An antibody Fv against a Kushneria DUF3892 protein

Our target is a DUF3892 domain-containing protein from Kushneria, or possibly one domain of it. The site spans several strands, neighboring loops and one side of a helix.

The target sequence is: MHYRRVMATGCDPRGRITRLCNFSTGWVLVTATQAIREIETGRCQYYIQDDCGSSDLIVTRDREGCQLQVDPAGASRITLVNLLNC

Our starting antibody Fv is: VH: QVQLQESGPGLVKPSETLSLTCTVSGGSISSGLQQWGWIRQPPGKGLEWIGSIVLGRLTLYNPSLKSRVTISVDTSKNQFSLKMNSMTAADTAVYYCARTTYHLSDSEEYIEPSEFAYWGQGTLVTVSS VL: QSALTQPPSVSGAPGQRVAISCTGSSANSGLGSYVHWYQQLPRTAPKLLIYGNNKRPSGVPDRFSGSQSGTSASLVITGLQPEDEADYFCQSQDEVHDYRVFGTGTKVTVL

The two are predicted to dock like this:
């Protein structure tokens, strides 16, 4: 299990997360589709972190498919769409 | 074709603030995932990363220097700058600006860093009384 | 200052193999996922030599190779040439605290 800190996100015009970015480790950009696959297979866990703490990203499903969102049980206060855009 | 050139004073008095500028040609400083960094090297010694800026505004700093360093961007001039407060003789060094590049991973599932592939020629900054 | 540890110098005759180690210190959390290497010829800026542990940028001869195993990384130069006489620095990153760290540097001398 690899833990990966998310520092920025990209969105489509509807505000859905399409990509995750990091600028200080061994990855720079991964698509949301690939990140979802990695979370669901247990290969990677993605998280955000701020001064308040850490929160994992979780996969949710709606009528339009899988999406990433912040686990509401986490300690961080920043949302995915409010991170810096990459 | 990306070229970087450092400019600024070569002599700084103790306790004063160093101000250096890196002028970038052959590419835009405000686009892409490249990081724009400052690295220094005291004479005869090793390299020390000072900090980087990415996406025109996200700064990452060496924690040992963070309290006295500011990196900023002037997109209209295609430049990024270093300010370092409270200079001492230990800060005498050649200062380099540099840019990262990146590559598609072996699995083609990620973009991964290739790190500092482009460097300026360096500028010596001496701190003396 | 949390520099990665490298031997201060190594030497070899032309045609020989030399290896340079890069390790985390007890003050560091060790090496990150990837280690990169730079060559610095006298009075010049560093040049990226190896990235992502073992990949060579275009123009770098295949006698330069890199590897990482656990808390240690290595740069190997085979078929040592007089022009390889330079300083070599490793670089990794602290993936928890988002900063880059260089090694202490190794002078390679060609005898």
């Amino acid at each position: 299990m690899h833990y990966r800190r998310v520092m920025a996100t990209g969105c489509d015009p509807r505000g859905r997360i399409t990509r995750l970015c990091n600028f200080s480790t061994g990855w720079v950009l991964v698509t949301a589709t690939q990140a979802i696959r990695e979370i669901e297979t247990g290969r990677c866990q993605y998280y955000i972190q701020d001064d308040c703490g850490s929160s994992d990203l979780i996969v949710t499903r709606d009528r339009e498919g899988c999406q990433l969102q912040v686990d509401p049980a986490g300690a961080s206060r920043i949302t995915l769409v409010n991170l810096l855009n990459c | 074709q990306v070229q970087l050139q450092e400019s600024g004073p070569g002599l700084v008095k103790p306790s004063e603030t160093l101000s250096l500028t890196c002028t970038v040609s052959g590419g835009s400083i405000s686009s892409g995932l490249q990081q724009w960094g400052w690295i220094r090297q005291p004479p005869g010694k090793g390299l020390e990363w000072i900090g980087s800026i990415v996406l025109g505004r996200l700064t990452l700093y060496n924690p040992s220097l963070k309290s006295r360093v500011t990196i900023s961007v002037d997109t209209s001039k295609n430049q990024f700058s270093l300010k370092m407060n409270s200079m001492t003789a230990a800060d005498t060094a050649v200062y380099y600006c540099a840019r990262t590049t990146y590559h598609l991973s072996d699995s083609e599932e990620y973009i991964e860093p290739s790190e500092f592939a482009y460097w300026g020629q360096g500028t010596l900054v001496t701190v003396s009384s | 200052q949390s520099a990665l540890t490298q031997p201060p110098s190594v030497s070899g005759a032309p045609g020989q193999r030399v290896a340079i180690s890069c390790t985390g210190s007890s003050a560091n959390s060790g090496l990150g996922s990837y280690v990169h290497w730079y060559q610095q010829l006298p009075r010049t800026a560093p040049k990226l030599l190896i990235y992502g542990n073992n990949k060579r940028p275009s123009g770098v001869p295949d006698r330069f190779s890199g590897s990482q195993s656990g808390t240690s990384a290595s740069l190997v130069i085979t078929g040592l040439q007089p022009e390889d006489e330079a300083d070599y620095f490793c670089q990794s990153q602290d993936e928890v605290h988002d900063y880059r760290v260089f090694g202490t540097g190794t002078k390679v001398t060609v005898l």

H: and L: mark the antibody's heavy and light chains, each numbered sequentially; residues without a prefix are the target's. Every structure and binding effect here comes from computation, not from the bench.

We begin with H:Leu33Ala and H:Leu60Ser. H:Leu33 rests against Phe23, Val28 and Leu29, and H:Leu60 against Met7 and Phe23. In the model, the pair appears to impair binding severely. No reliable pose emerges, but shortening both leucines plausibly strips hydrophobic cover from Phe23.

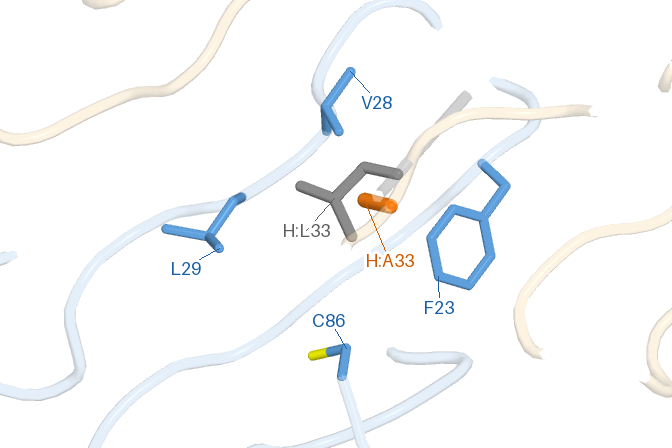
H:Leu33Ala near Phe23, Val28 and Leu29, with the old side chain gray, the new one orange and target residues blue. Only one of the repeated predictions is pictured each time, with dashes for its possible hydrogen bonds; the description keeps to bonds found in a majority of the models.

Next come H:Leu58Ala and L:Tyr34Met, replacing a leucine that touches Phe23 and Leu84 and a tyrosine lying on Gly26. This mutant is predicted to lower affinity. Its pose is uncertain too, so lost packing is only a guess.

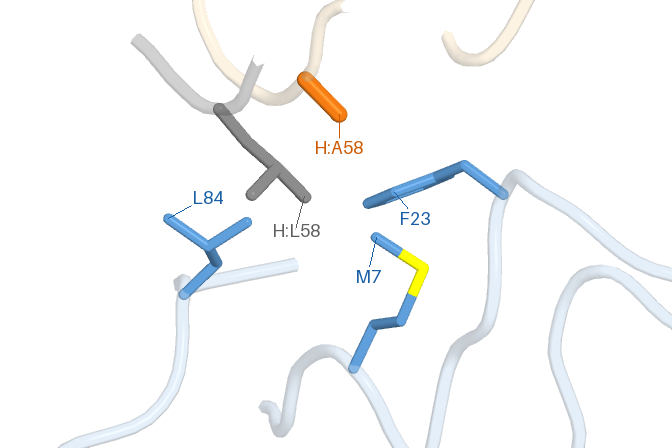
H:Leu58Ala beside Met7, Phe23 and Leu84.

H:Pro113Gly changes a CDR-H3 proline that sits against Gly26, Trp27 and Val28. The swap makes predicted binding much stronger, and this mutant becomes the running best. The glycine forms a backbone hydrogen bond with Gly26. Proline has no amide hydrogen to donate, so freeing the backbone probably matters more than the ring's packing.

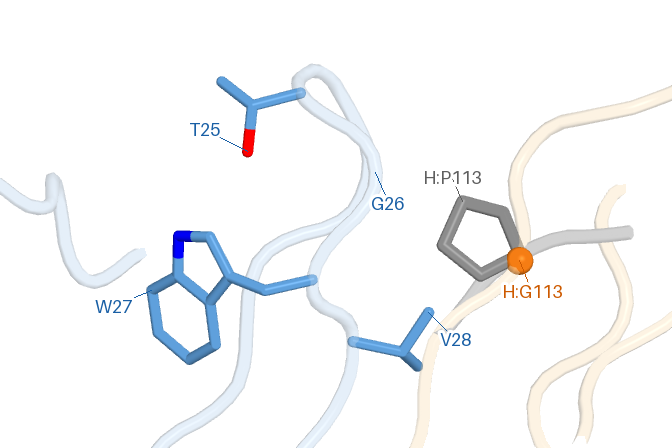
H:Pro113Gly with target residues Thr25 through Val28.

Now take H:Leu33Gln and H:Val54Leu, where both original side chains touch Phe23. The mutant is expected to fall far short of the running best. H:Leu54 still reaches Phe23, but H:Gln33 keeps only Val28, and H:Leu60 loses Phe23. A polar amide seems poorly suited to this greasy patch, though the larger H:Leu54 may also disturb it.

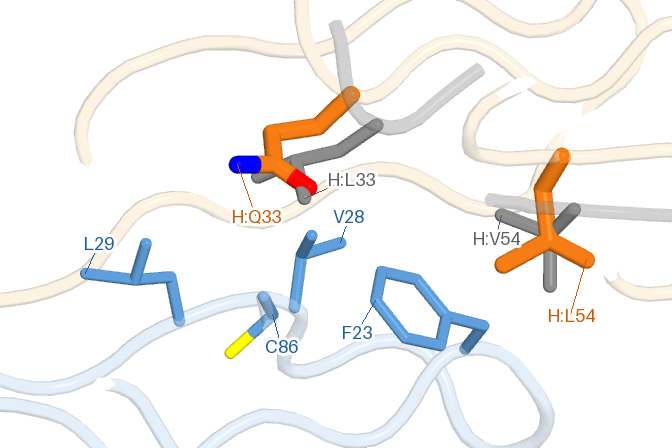
H:Leu33Gln and H:Val54Leu around Phe23, Val28 and Leu29.

H:Gln35Asp and H:Tyr110Asp replace two hydrogen-bonding residues: the glutamine bonds to the Phe23 backbone, the tyrosine to Arg4 and Glu38. The modeled complex suggests much looser binding. Those bonds vanish, H:Asp35 only grazes Phe23, and H:Asp110 lies near Glu38, where like charges probably repel.

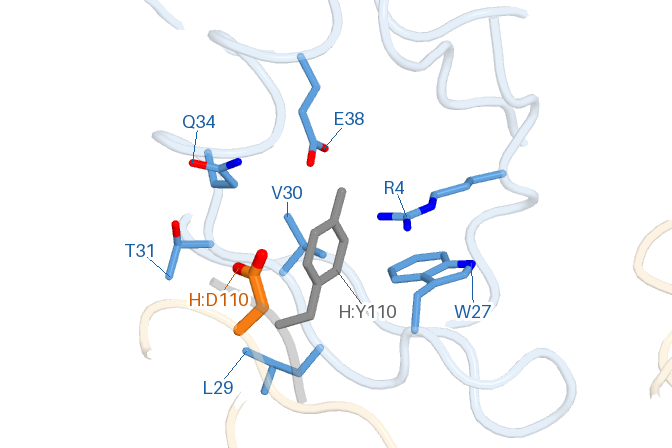
H:Tyr110Asp among Arg4, Val30 and Glu38.

H:Leu58Ser, on its own, changes the leucine touching Phe23 and Leu84. We predict that it underperforms the running best. The serine retains only Leu84, which neighboring H:Arg57 loses. This position apparently needs enough hydrophobic reach to meet Phe23.

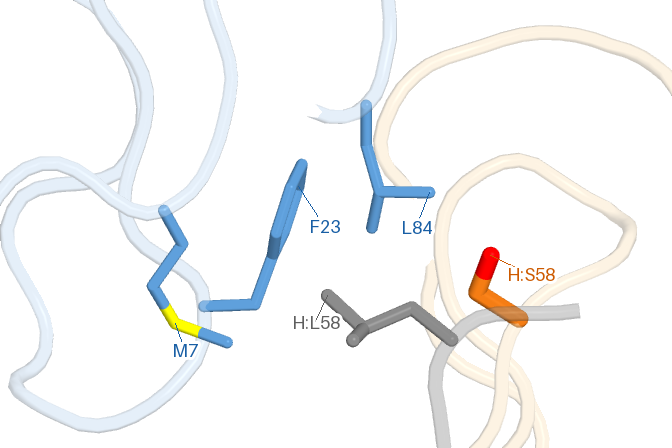
H:Leu58Ser beside Met7, Phe23 and Leu84.

We turn to H:Leu33Ala with H:Ser114Lys. The leucine covers Phe23, Val28 and Leu29, while the serine just brushes Gly26. Modeled binding appears greatly impaired. Without a trustworthy pose, we can only suspect lost packing or crowding by the lysine.

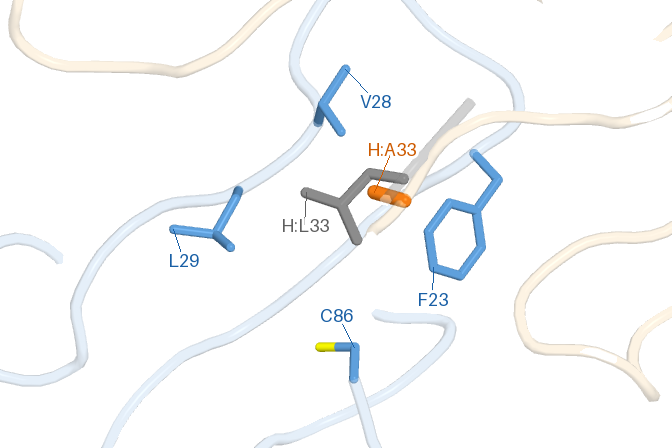
H:Leu33Ala near Phe23, Val28, Leu29 and Cys86.

In CDR-L3, L:Gln93Ser replaces a glutamine that touches Thr25 and hydrogen-bonds to its backbone. The mutant is predicted to roughly preserve affinity, and the running best stays. Serine bonds to the Ser24 backbone instead, perhaps an even trade.

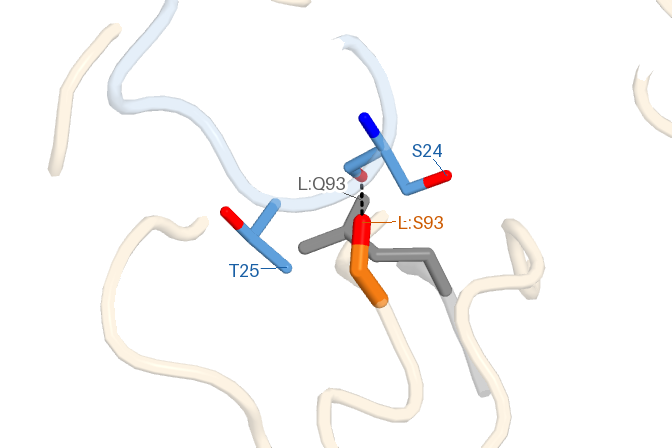
L:Gln93Ser next to Ser24 and Thr25.

H:Glu108Pro and L:Gly32Asp change two residues with no steady target contact. Together they make predicted binding stronger, giving a new running best. L:Asp32 forms a salt bridge with Arg4 and hydrogen bonds with His2, Trp27 and the Gly26 backbone. H:Pro108 still makes no steady contact, but H:Glu109 gains bonds to Thr31. The added charge pair and a stiffer loop could both contribute.

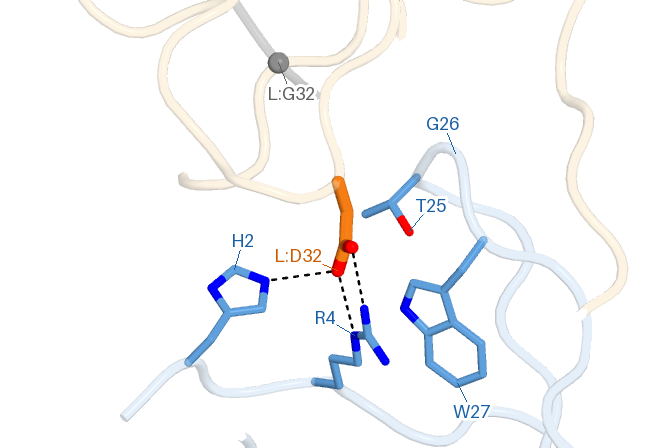
L:Gly32Asp near His2, Arg4, Gly26 and Trp27, with the old binder laid onto the new pose.

Next are H:Leu58Lys and H:Gly113Ala. The leucine now touches Met7, Phe23 and Leu84, and the glycine bonds to Gly26. This binder is computed to trail the running best by a wide margin. Alanine keeps the backbone bond, but lysine holds only Leu84, and H:Leu33 and H:Leu60 lose Phe23. Disrupted hydrophobic packing is a likely cause, though the alanine may share responsibility.

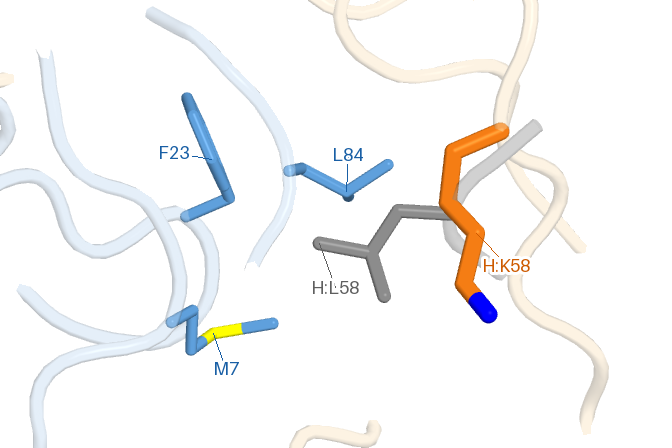
H:Leu58Lys beside Met7, Phe23 and Leu84.

L:Gln93Ser returns, with L:Asp98Glu. The glutamine touches Thr25; the aspartate forms a salt bridge with Arg5 and a hydrogen bond with Ser24. The model suggests tighter binding, and we carry both swaps forward. L:Ser93 bonds to the Thr25 backbone, while L:Glu98 has no steady contact, so the swapped residues hardly explain the gain. It may arise elsewhere: L:Leu31 gains backbone bonds with Gly26 and Trp27, and H:Glu109 a salt bridge with Arg37.

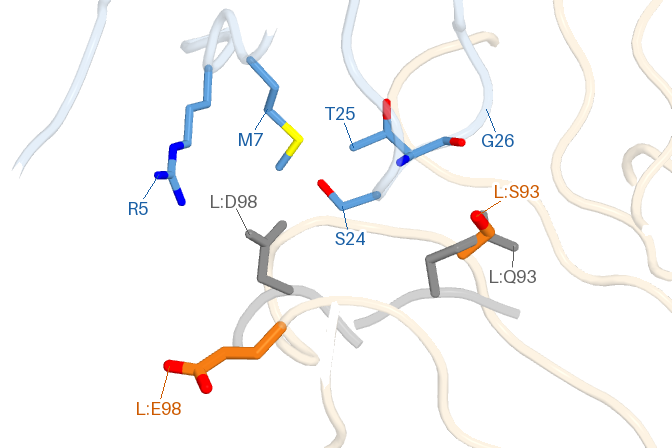
L:Gln93Ser and L:Asp98Glu near Arg5, Ser24 and Thr25.

Consider H:Gly113Leu with L:Tyr99Gln, where the glycine bonds to Gly26 and the tyrosine rests on Ser24. The mutant is expected to underperform the running best. Leucine keeps the bond and adds packing against Gly26 and Val28, but glutamine makes no lasting contact. The Arg37 salt bridge and L:Arg100's bond to the Phe23 backbone also disappear, perhaps outweighing that packing.

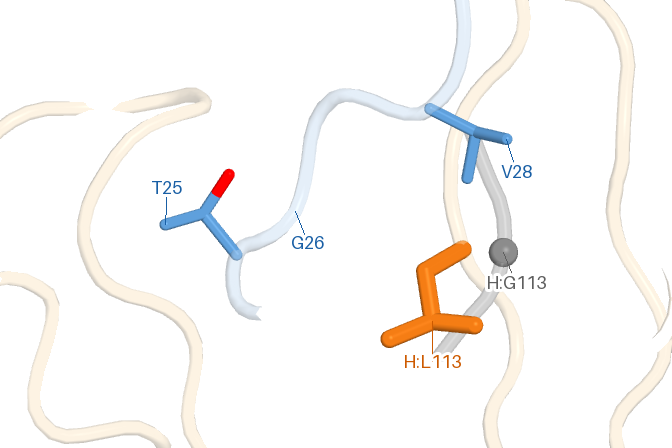
H:Gly113Leu with Thr25, Gly26 and Val28.

H:Leu33Phe and H:Arg57Tyr put rings in place of the leucine on Phe23, Val28 and Leu29 and the arginine on Leu84. Binding appears badly impaired in the model. Both rings keep those partners, but contacts with Cys86, Met7 and Arg37 are lost elsewhere. Their bulk may displace the surrounding interface.

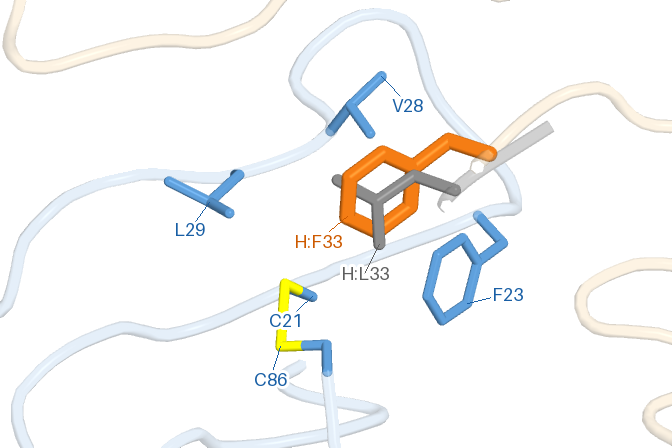
H:Leu33Phe among Phe23, Val28, Leu29 and Cys86.

H:Arg57Lys alone changes that same arginine against Leu84. Its predicted affinity is about the same, so the running best stands. Lysine also touches Leu84, suggesting that either long, positive side chain serves.

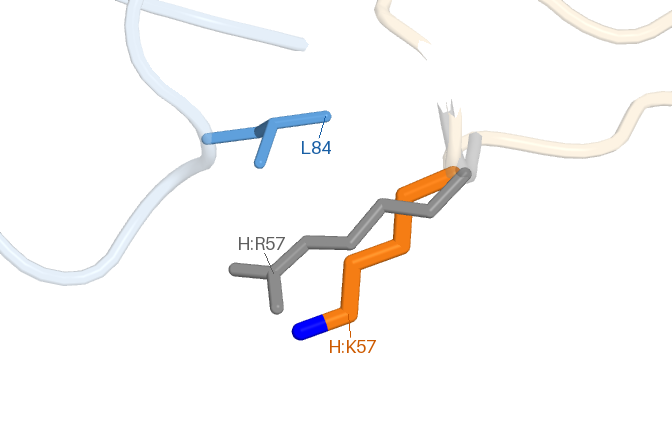
H:Arg57Lys against Leu84.

L:Ser93Gln and L:Arg100Phe replace residues that hydrogen-bond to the backbones of Thr25 and Phe23, respectively. Predicted binding is little different, and neither swap is kept. Glutamine now rests on Thr25 and phenylalanine on Ser24, so packing may compensate for the lost bonds.

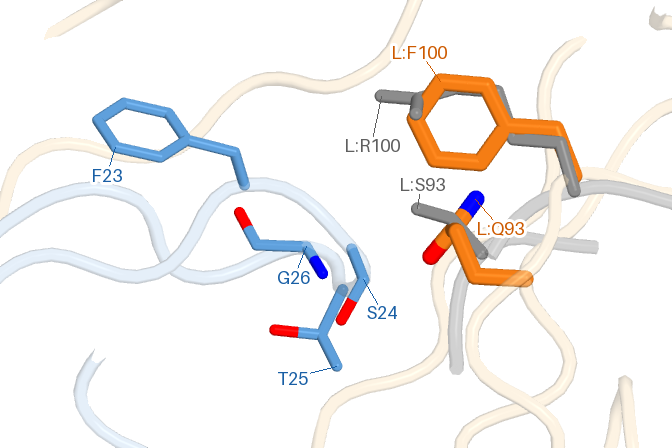
L:Ser93Gln and L:Arg100Phe along Phe23 through Gly26.

The overall best therefore carries H:Glu108Pro, H:Pro113Gly, L:Gly32Asp, L:Gln93Ser and L:Asp98Glu. It is predicted to bind far better than the start, with a confidently modeled interface.

Its sequence is: VH: QVQLQESGPGLVKPSETLSLTCTVSGGSISSGLQQWGWIRQPPGKGLEWIGSIVLGRLTLYNPSLKSRVTISVDTSKNQFSLKMNSMTAADTAVYYCARTTYHLSDSPEYIEGSEFAYWGQGTLVTVSS VL: QSALTQPPSVSGAPGQRVAISCTGSSANSGLDSYVHWYQQLPRTAPKLLIYGNNKRPSGVPDRFSGSQSGTSASLVITGLQPEDEADYFCQSSDEVHEYRVFGTGTKVTVL

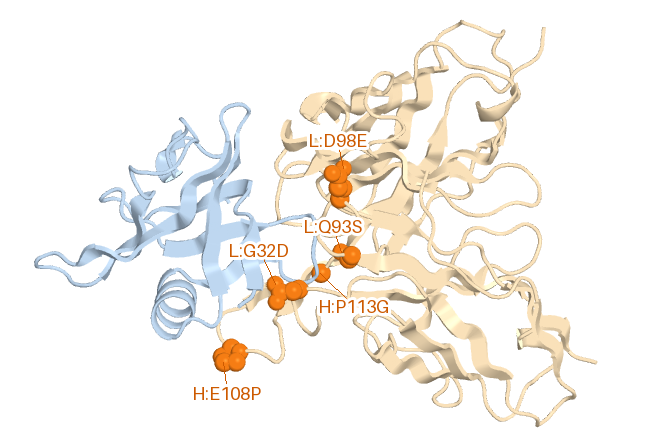
The final complex, target pale blue and binder pale orange, with side chains that differ from the start as orange spheres.

So what does this target want? The predictions favor aliphatic cover around Phe23, with leucines at H:33, H:58 and H:60, though only H:58 was changed alone. They favor backbone pairing along Gly26 to Leu29, through H:Ile111, L:Leu31 and especially a glycine at H:113. The best design also supplies polar partners: H:Gln35 for the Phe23 backbone, H:Tyr110 for Arg4 and Glu38, and acidic L:Asp32 and H:Glu109 for Arg4 and Arg37.

H:57 appears to accept arginine or lysine, and L:93 serine or glutamine. The predictions discourage proline at H:113 and small or polar residues at H:58. More tentatively, since those swaps came in pairs, they discourage shrinking, enlarging or adding polarity at H:33, and placing negative charge beside Glu38.